Q: The target is a YCII-related domain-containing protein from Chitinibacteraceae, possibly a single domain of it.

Target sequence: MRYIVRFHDRPDTAALRHEVLAAHLAWLEQHRDQVLVAGSLWPEAAERAEGGLWIVEADSEAAIRDWMQTDPFWTCGLRASVEIFRWRKAFPERNVAV

Starting nanobody, numbered sequentially: QVQLVESGGRLVQTGGSLRLSCAASGDTSSILVTGWFRQAPGKEREFVAAILSSGDYGYYADSVAGRFTISRDNAKNTVALQMNSLKPEDTAIYYCAAYVLDSYGQLSEYWGQGTQVTVSS

Folding the sequences together gives this model.
Amino acid sequence: MRYIVRFHDRPDTAALRHEVLAAHLAWLEQHRDQVLVAGSLWPEAAERAEGGLWIVEADSEAAIRDWMQTDPFWTCGLRASVEIFRWRKAFPERNVAV
Amino acid sequence: QVQLVESGGRLVQTGGSLRLSCAASGDTSSILVTGWFRQAPGKEREFVAAILSSGDYGYYADSVAGRFTISRDNAKNTVALQMNSLKPEDTAIYYCAAYVLDSYGQLSEYWGQGTQVTVSS
């Protein structure tokens, strides 16, 4: 099942984000079979990321919440909250490299 | 077990360029991410740049974006940091770090001993 995972970051965390980024990238690489796409969210006028978005393959929301807890961005306290949604393509036959 | 050795740090003038190298040895096939960090006297160590073993693009701190370029040579097990338009604020000890999946499936980090970069006015 495909999911969207949407993170909201705590304010004033740009230095923390940079400090933990390399570990986070390594964690994402280790979990690349579950976290298929990952990226940071930048409000249009913002000079820094204020959240994150994943496209995930998982059996359930509960499974995602379980294994995501070892993500360095989660464990360091960067993320203030998370929202998880089931997600379906409008065009199931389209495959786009993102 | 991974060992990292940085090289290339020296004294340069403001506006100059310098290339750092990080050579990895040991169990290098387990490295997922290699990064550069720096620490100036009296300051905390800060992130500079990172590159995935599986990718070709770099991630950069805002303070160095557009001036520094990280690259990888898999044949030599080396990661380089090309530093252009150097400023006195870039003066620091530069450390290479590797993030490795260990035999127990846990993420571990390994650090080099650092190389001094000094940018004079």
């Amino acid at each position: 099942m495909r999911y969207i995972v949407r993170f909201h970051d705590r304010p004033d965390t740009a230095a923390l984000r940079h400090e933990v980024l390399a570990a986070h990238l390594a964690w994402l690489e280790q979990h690349r079979d579950q976290v298929l796409v990952a990226g940071s969210l930048w409000p249009e006028a913002a000079e820094r990321a204020e959240g994150g978005l994943w496209i995930v393959e998982a059996d359930s929301e509960a499974a995602i919440r379980d294994w995501m807890q070892t993500d360095p961005f989660w464990t360091c306290g960067l993320r203030a909250s998370v929202e998880i949604f089931r997600w379906r393509k409008a065009f199931p036959e389209r495959n786009v490299a993102v | 077990q991974v060992q990292l050795v940085e090289s290339g740090g020296r004294l340069v003038q403001t506006g100059g360029s310098l290339r750092l190298s990080c050579a990895a040895s040991g169990d290098t096939s387990s490295i997922l991410v290699t990064g550069w960090f720096r620490q100036a006297p009296g300051k905390e160590r800060e992130f500079v740049a990172a590159i995935l073993s599986s990718g070709d693009y770099g991630y950069y701190a805002d303070s160095v974006a557009g001036r520094f370029t990280i690259s990888r040579d898999n044949a030599k097990n080396t990661v380089a940091l090309q530093m252009n338009s150097l400023k006195p604020e870039d003066t620091a000890i530069y450390y290479c770090a590797a993030y490795v999946l260990d035999s127990y499936g846990q993420l571990s980090e390994y650090w080099g001993q650092g190389t001094q970069v000094t940018v004079s006015s």

All structures and binding effects here are computed estimates, untested by experiment.

The first trial is p.Leu101Gly, in the binder's CDR3, where leucine rests against the target's Gln30. Is it predicted to improve binding, or is it a liability?

A: It improves predicted binding and becomes the current lead. Gly101 only grazes Gln30, but the binder's Gln106 gains a backbone hydrogen bond to that residue and Leu107 now leans on it. Framework Phe37 also reaches the target's Glu19. Removing leucine's bulk may let the loop settle more closely.

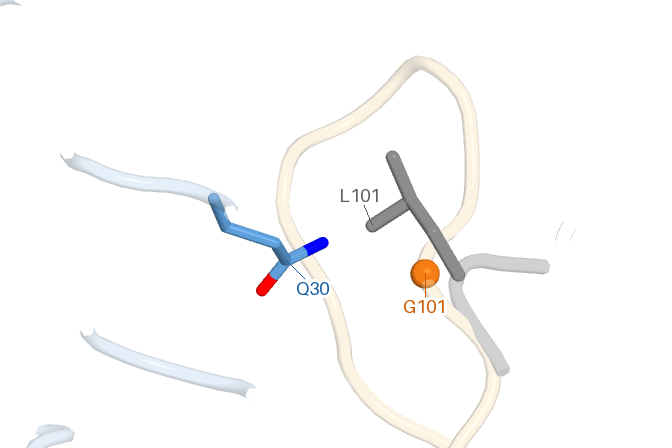
Position 101 in p.Leu101Gly beside Gln30, with the old side chain gray, the new one orange and target residues blue. These views use one predicted model apiece and draw its polar contacts as dashes; a bond that most other predictions lack is treated as absent in the text.

Q: Next door, the binder's Asp102 just brushes the target's Gln30. Suppose p.Asp102Gly were present. Would predicted binding be poorer?

A: No, about as good as before, so the lead stays. Gly102 forms a backbone hydrogen bond to Gln30, while the binder's Phe37 and Leu107 lose their new contacts. The aspartate side chain seems dispensable.

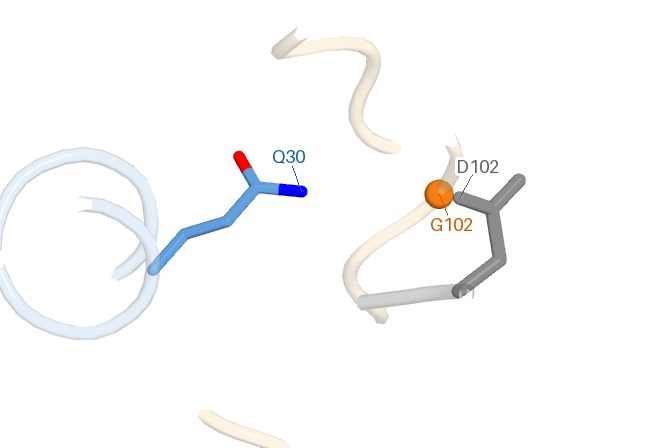
The substitution p.Asp102Gly beside the target's Gln30.

Q: Tyr59 in CDR2 lies against the target's Leu21 and Leu25, and the binder's Gly101 skims Gln30. What's the predicted verdict on p.Tyr59Phe + p.Gly101Glu?

A: Unfavorable: much weaker binding, with no reliable pose to inspect. Glutamate may crowd the loop, or tyrosine's hydroxyl may matter, but the effects cannot be separated.

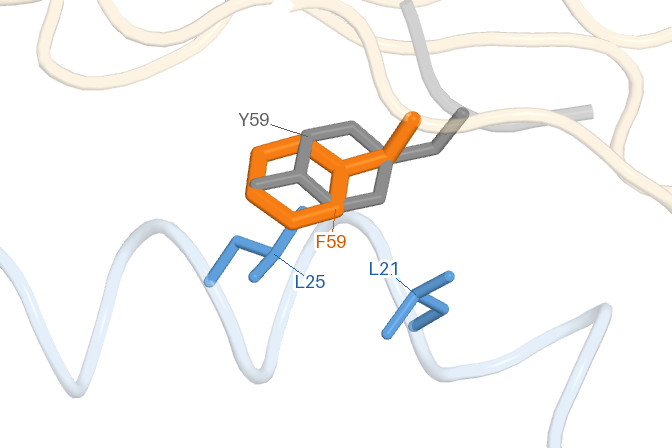
The substitution p.Tyr59Phe with the target's Leu21 and Leu25.

Q: Leu52 in CDR2 touches the target's Leu25 and Glu29, while Tyr99 in CDR3 covers its Ala22, Ala23 and Ala26. Does p.Leu52Val + p.Tyr99Asp help or hurt in the prediction?

A: It hurts and is dropped. Val52 keeps both partners, but Asp99 reaches only Ala26. The binder's Asp102 gains a backbone bond to Gln30, and Phe37 leaves Glu19. A short, charged side chain is probably a poor cover for alanine methyl groups, though valine may share the blame.

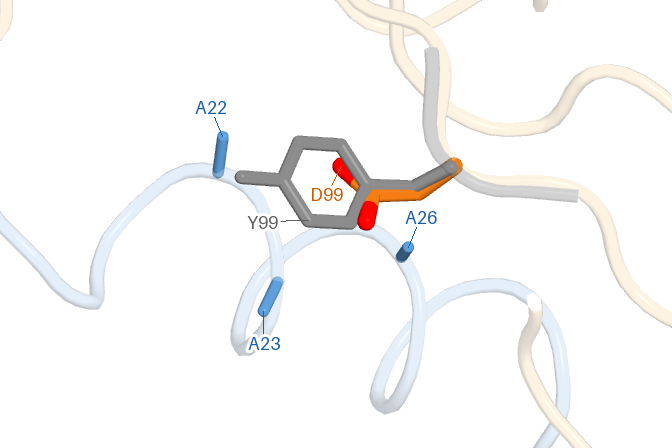
The substitution p.Tyr99Asp with the target's Ala22, Ala23 and Ala26.

Q: Gln106 in CDR3 has that backbone hydrogen bond to the target's Gln30. With p.Gln106Asn, would we expect a poorer binder?

A: No, a comparable one, and the lead is unchanged. Asn106 keeps the bond, which plausibly needs no particular side-chain length. The binder's Phe37 again loses Glu19, apparently at little cost.

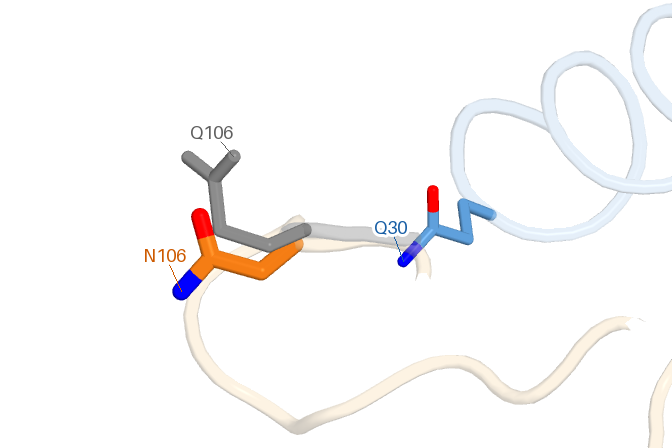
The substitution p.Gln106Asn beside the target's Gln30.

Q: Back to the binder's Leu52, lying against the target's Leu25 and Glu29. What's the computed verdict on p.Leu52Lys?

A: Unfavorable: far weaker binding. Lys52 forms a salt bridge with Glu29 but gives up Leu25, and the Phe37 contact goes too. An exposed charge pair competes with water, so it likely cannot repay the lost hydrophobic packing between two leucines.

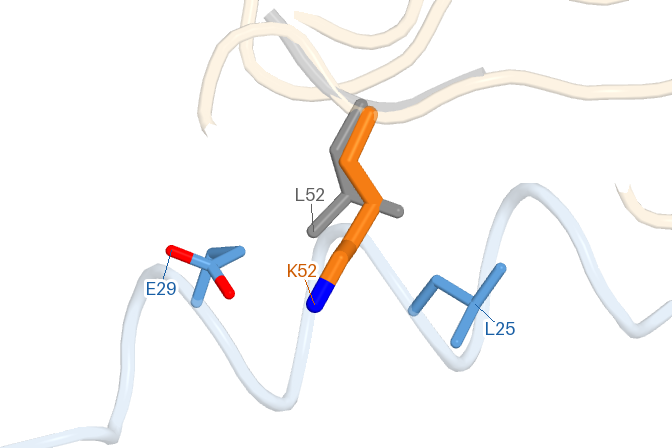
The substitution p.Leu52Lys with the target's Leu25 and Glu29.

Q: The binder's Tyr59 covers the target's Leu21 and Leu25, and Tyr99 its three alanines. Is p.Tyr59Gln + p.Tyr99Asn a predicted gain or a liability?

A: A large liability. Gln59 retains only Leu25, Asn99 only Ala26, and Phe37 slips off the target's Glu19. Two small polar amides probably leave bare the nonpolar helix surface that the rings covered, though their separate costs are unknown.

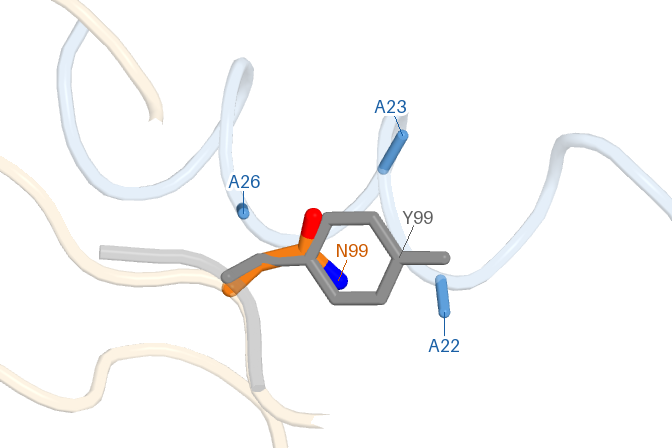
The substitution p.Tyr99Asn with the target's Ala22, Ala23 and Ala26.

Q: Leu32 in CDR1 contacts the target's Ala26 and Gln30, and the binder's Gln106 bonds to Gln30. Suppose we had p.Leu32Lys + p.Gln106Ala. Would modeled binding suffer?

A: Yes, it would be poorer. Lys32 touches Ala26 and Glu29, and Ala106 has no lasting contact. The binder's Asp102 gains a backbone bond to Gln30, but Leu107 loses that residue and Phe37 loses Glu19. A looser hold around Gln30 may be responsible, through either substitution.

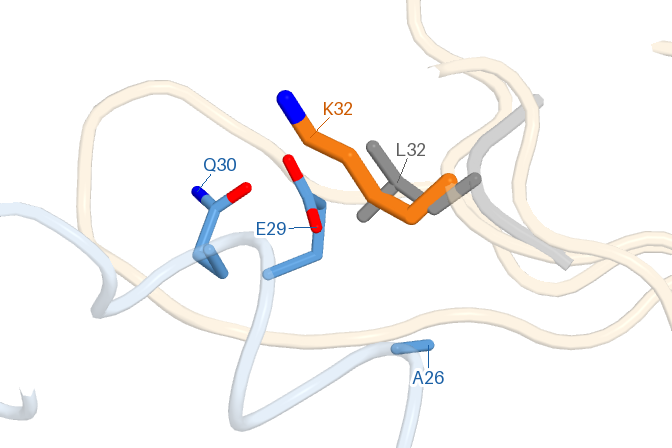
The substitution p.Leu32Lys with the target's Ala26, Glu29 and Gln30.

Q: Val33 in CDR1 sits on the target's Ala22, Leu25 and Ala26, and Leu107 in CDR3 on its Ala26, Trp27 and Gln30. What's the predicted verdict on p.Val33Leu + p.Leu107His?

A: Unfavorable by a wide margin, and the binder cannot be placed with confidence. Leucine might overfill valine's space, or polar histidine might suit a nonpolar patch badly; both are guesses.

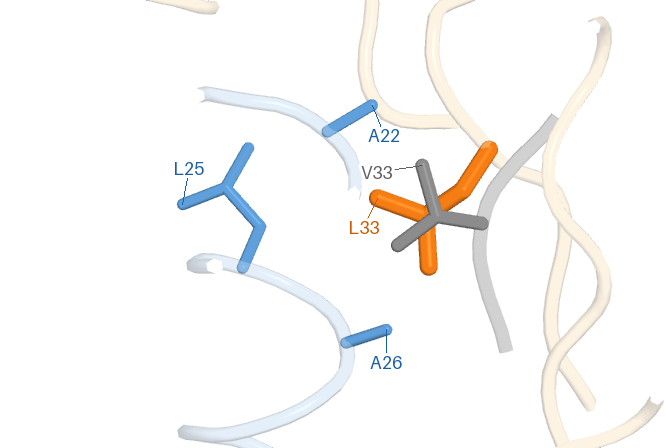
The substitution p.Val33Leu with the target's Ala22, Leu25 and Ala26.

Q: The binder's Leu32 and Leu107 both touch the target's Ala26 and Gln30, and Leu107 also meets Trp27. Does p.Leu32Pro + p.Leu107Val improve predicted binding or weaken it?

A: It weakens it greatly. Pro32 touches only Glu29, and the shorter Val107 keeps Ala26 and Trp27 but misses Gln30. The backbone bond to Gln30 passes from the binder's Gln106 to Asp102. Proline may distort CDR1, adding to any cost of valine's shorter reach.

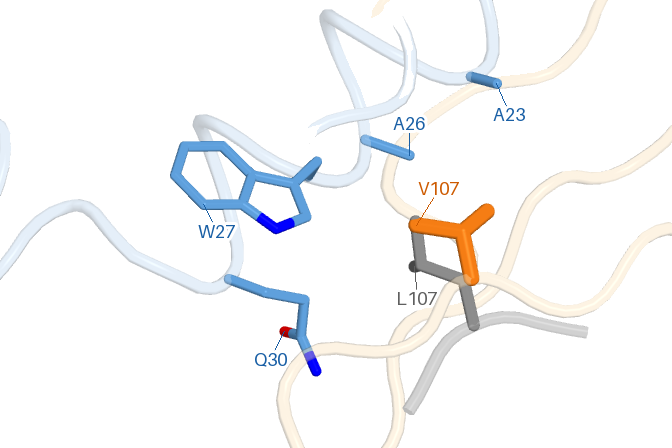
The substitution p.Leu107Val with the target's Ala23, Ala26, Trp27 and Gln30.

Q: Neither Ser103 nor Glu109 in CDR3 touches the target consistently. Suppose p.Ser103Gly + p.Glu109Arg were present. Would the binder be predicted to do worse?

A: No, better, and this becomes the current lead. Gly103 and Asp102 both gain backbone hydrogen bonds to the target's Gln30. The binder's Leu107 trades Gln30 for Ala23, and Phe37 releases Glu19. Glycine may permit a better-fitting turn. Arg109 still makes no stable contact, but an indirect contribution is possible.

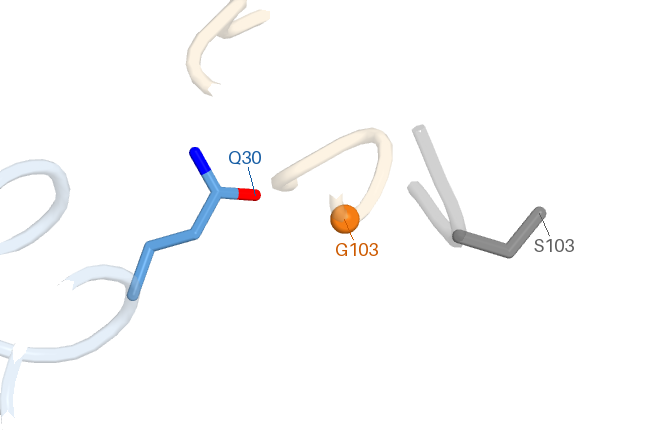
The substitution p.Ser103Gly beside the target's Gln30.

Q: The binder's Gly103 now bonds through its backbone to the target's Gln30. What's the modeled verdict on p.Gly103Ala?

A: Unfavorable: weaker binding. Ala103 loses the bond, and a new contact between the binder's Asp62 and the target's His18 does not compensate. Since one methyl group is enough to hurt, the loop probably needs glycine's small size or its unusual backbone angles here.

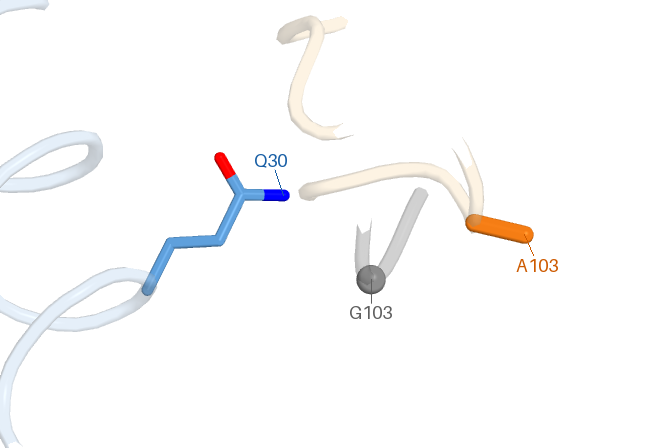
The substitution p.Gly103Ala beside the target's Gln30.

Q: The binder's Tyr99 spans the target's three alanines, and Gly103 holds Gln30. Is p.Tyr99Trp + p.Gly103Leu expected to be an improvement or a liability?

A: A liability. Trp99 keeps all three alanines, but the binder's Leu103 and Asp102 lack the bonds to Gln30, and Leu107 shifts from Ala23 back to Gln30. This fits a preference for glycine at 103, leaving tryptophan's own effect unclear.

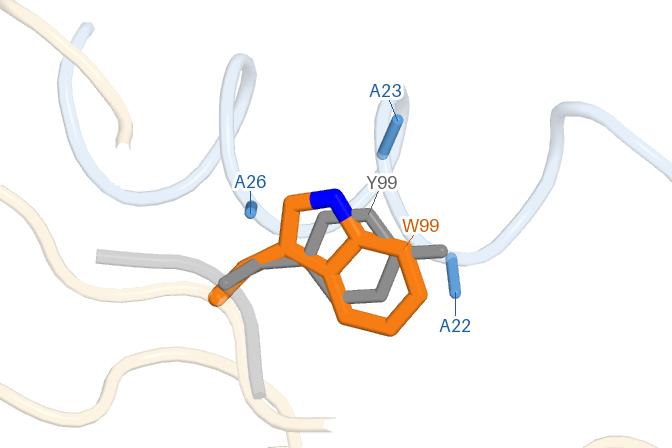
The substitution p.Tyr99Trp with the target's Ala22, Ala23 and Ala26.

Q: The binder's Gly101 grazes the target's Gln30, and Gln106 has a backbone bond to it. With p.Gly101Pro + p.Gln106Gly, would predicted binding be poorer?

A: No, about the same, so the lead stands. Pro101 still skims Gln30 and Gly106 keeps the bond, while the binder's Asp102 and Gly103 lose theirs. That this costs nothing overall suggests the loop's shape matters more than any one hydrogen bond.

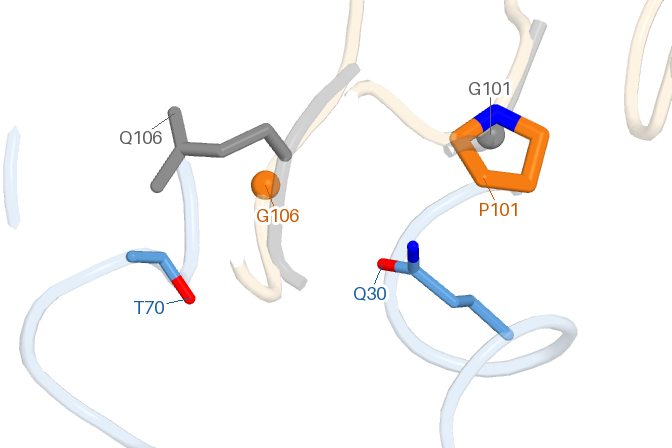
The substitutions p.Gly101Pro + p.Gln106Gly with the target's Gln30 and Thr70.

Q: Take the binder's Tyr99, on the target's alanines, and Gly103, bonded to Gln30, once more. What's the predicted verdict on p.Tyr99Val + p.Gly103Arg?

A: Unfavorable: much weaker binding. Val99 still touches all three alanines, but Arg103 finds no steady partner. The binder's Asp102 loses its bond, and Leu107 again swaps Ala23 for Gln30. Arginine may disrupt the turn and valine may cover less surface, though the contacts alone don't explain so large a drop.

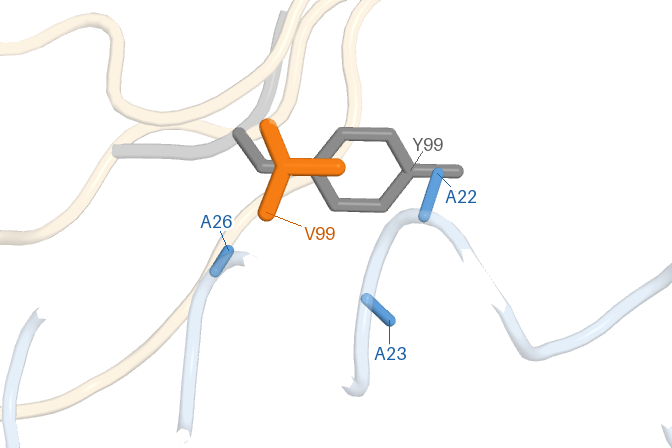
The substitution p.Tyr99Val with the target's Ala22, Ala23 and Ala26.

Q: Tyr104 in CDR3 hardly reaches the target's Gln30. Does p.Tyr104Arg help or harm predicted binding?

A: Neither; it's neutral and is not carried forward. Arg104 is equally peripheral and the other contacts hold, so this side chain probably faces mostly solvent.

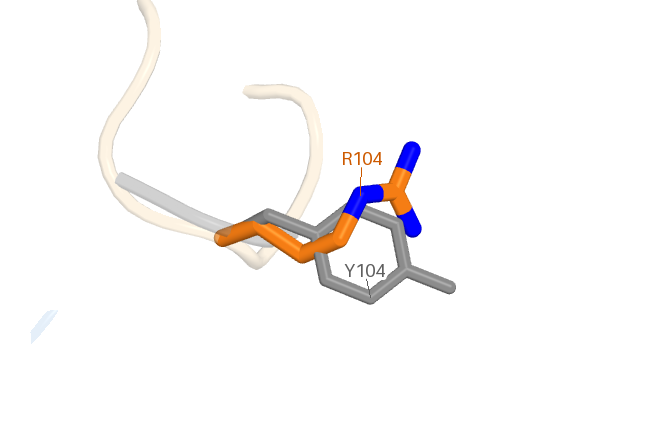
The substitution p.Tyr104Arg, with no target residue near enough to draw.

Q: The binder's Leu32 rests on the target's Ala26, and Tyr104 brushes Gln30. Suppose p.Leu32Glu + p.Tyr104Trp were present. Would we expect a poorer binder?

A: Yes, a far poorer one, with no dependable pose. Glutamate would put a negative charge against Ala26 and near the target's Glu29. That makes it the likelier culprit, since position 104 accepted arginine, but tryptophan is not cleared.

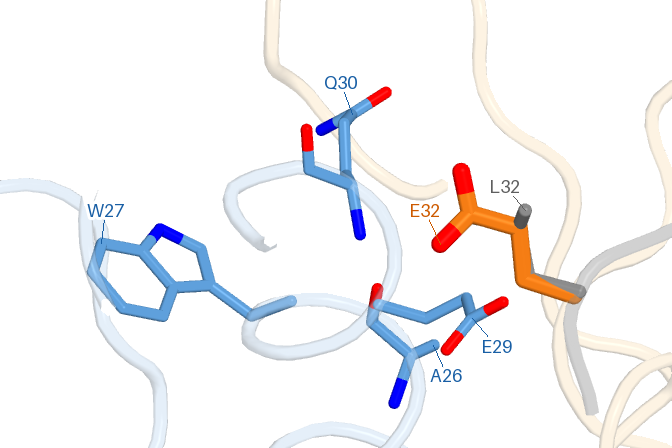
The substitution p.Leu32Glu, overlaid on the earlier design's pose, with the target's Ala26, Trp27, Glu29 and Gln30.

Q: Which design comes out best overall?

A: The one carrying p.Leu101Gly + p.Ser103Gly + p.Glu109Arg. It is predicted to bind far better than the starting nanobody, with a confidently modeled interface.

Final sequence: QVQLVESGGRLVQTGGSLRLSCAASGDTSSILVTGWFRQAPGKEREFVAAILSSGDYGYYADSVAGRFTISRDNAKNTVALQMNSLKPEDTAIYYCAAYVGDGYGQLSRYWGQGTQVTVSS

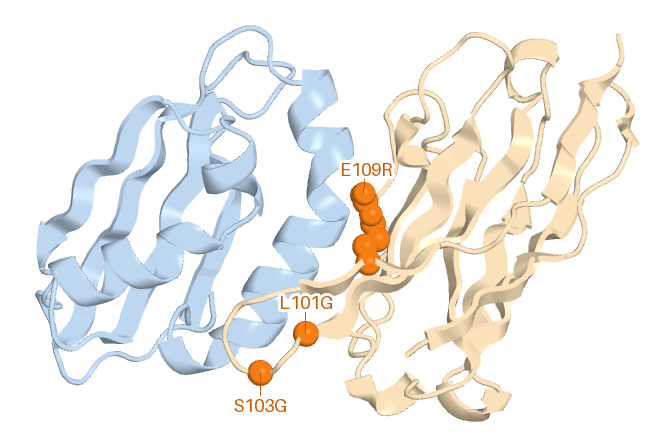
The final complex, with the target pale blue, the binder pale orange and side chains that differ from the start as orange spheres.

Q: What does this target want from a binder?

A: The predictions favor nonpolar cover along its helical surface from His18 to Gln30. The binder's Leu32, Val33, Tyr99 and Leu107 surround the target's Ala26, with Leu107 extending to Trp27. Framework Phe47 covers the target's His18 and Leu21, Tyr59 its Leu21 and Leu25, and Leu52 its Leu25 and Glu29, which also hydrogen-bonds to the binder's Ser54.

Near the target's Gln30, they favor a close-fitting CDR3 with a compact residue at 101 and glycine at 103. The binder's Asp102, Gly103 and Gln106 make backbone bonds to Gln30, and Gly105 makes one to the target's Thr70. Binder positions 102, 104 and 106 tolerate some variety.

The predictions argue against adding a side chain at 103 or trading Leu52's packing for a salt bridge. Polar or charged replacements at binder positions 32, 59, 99 and 107 also look risky, though that evidence comes only from paired substitutions.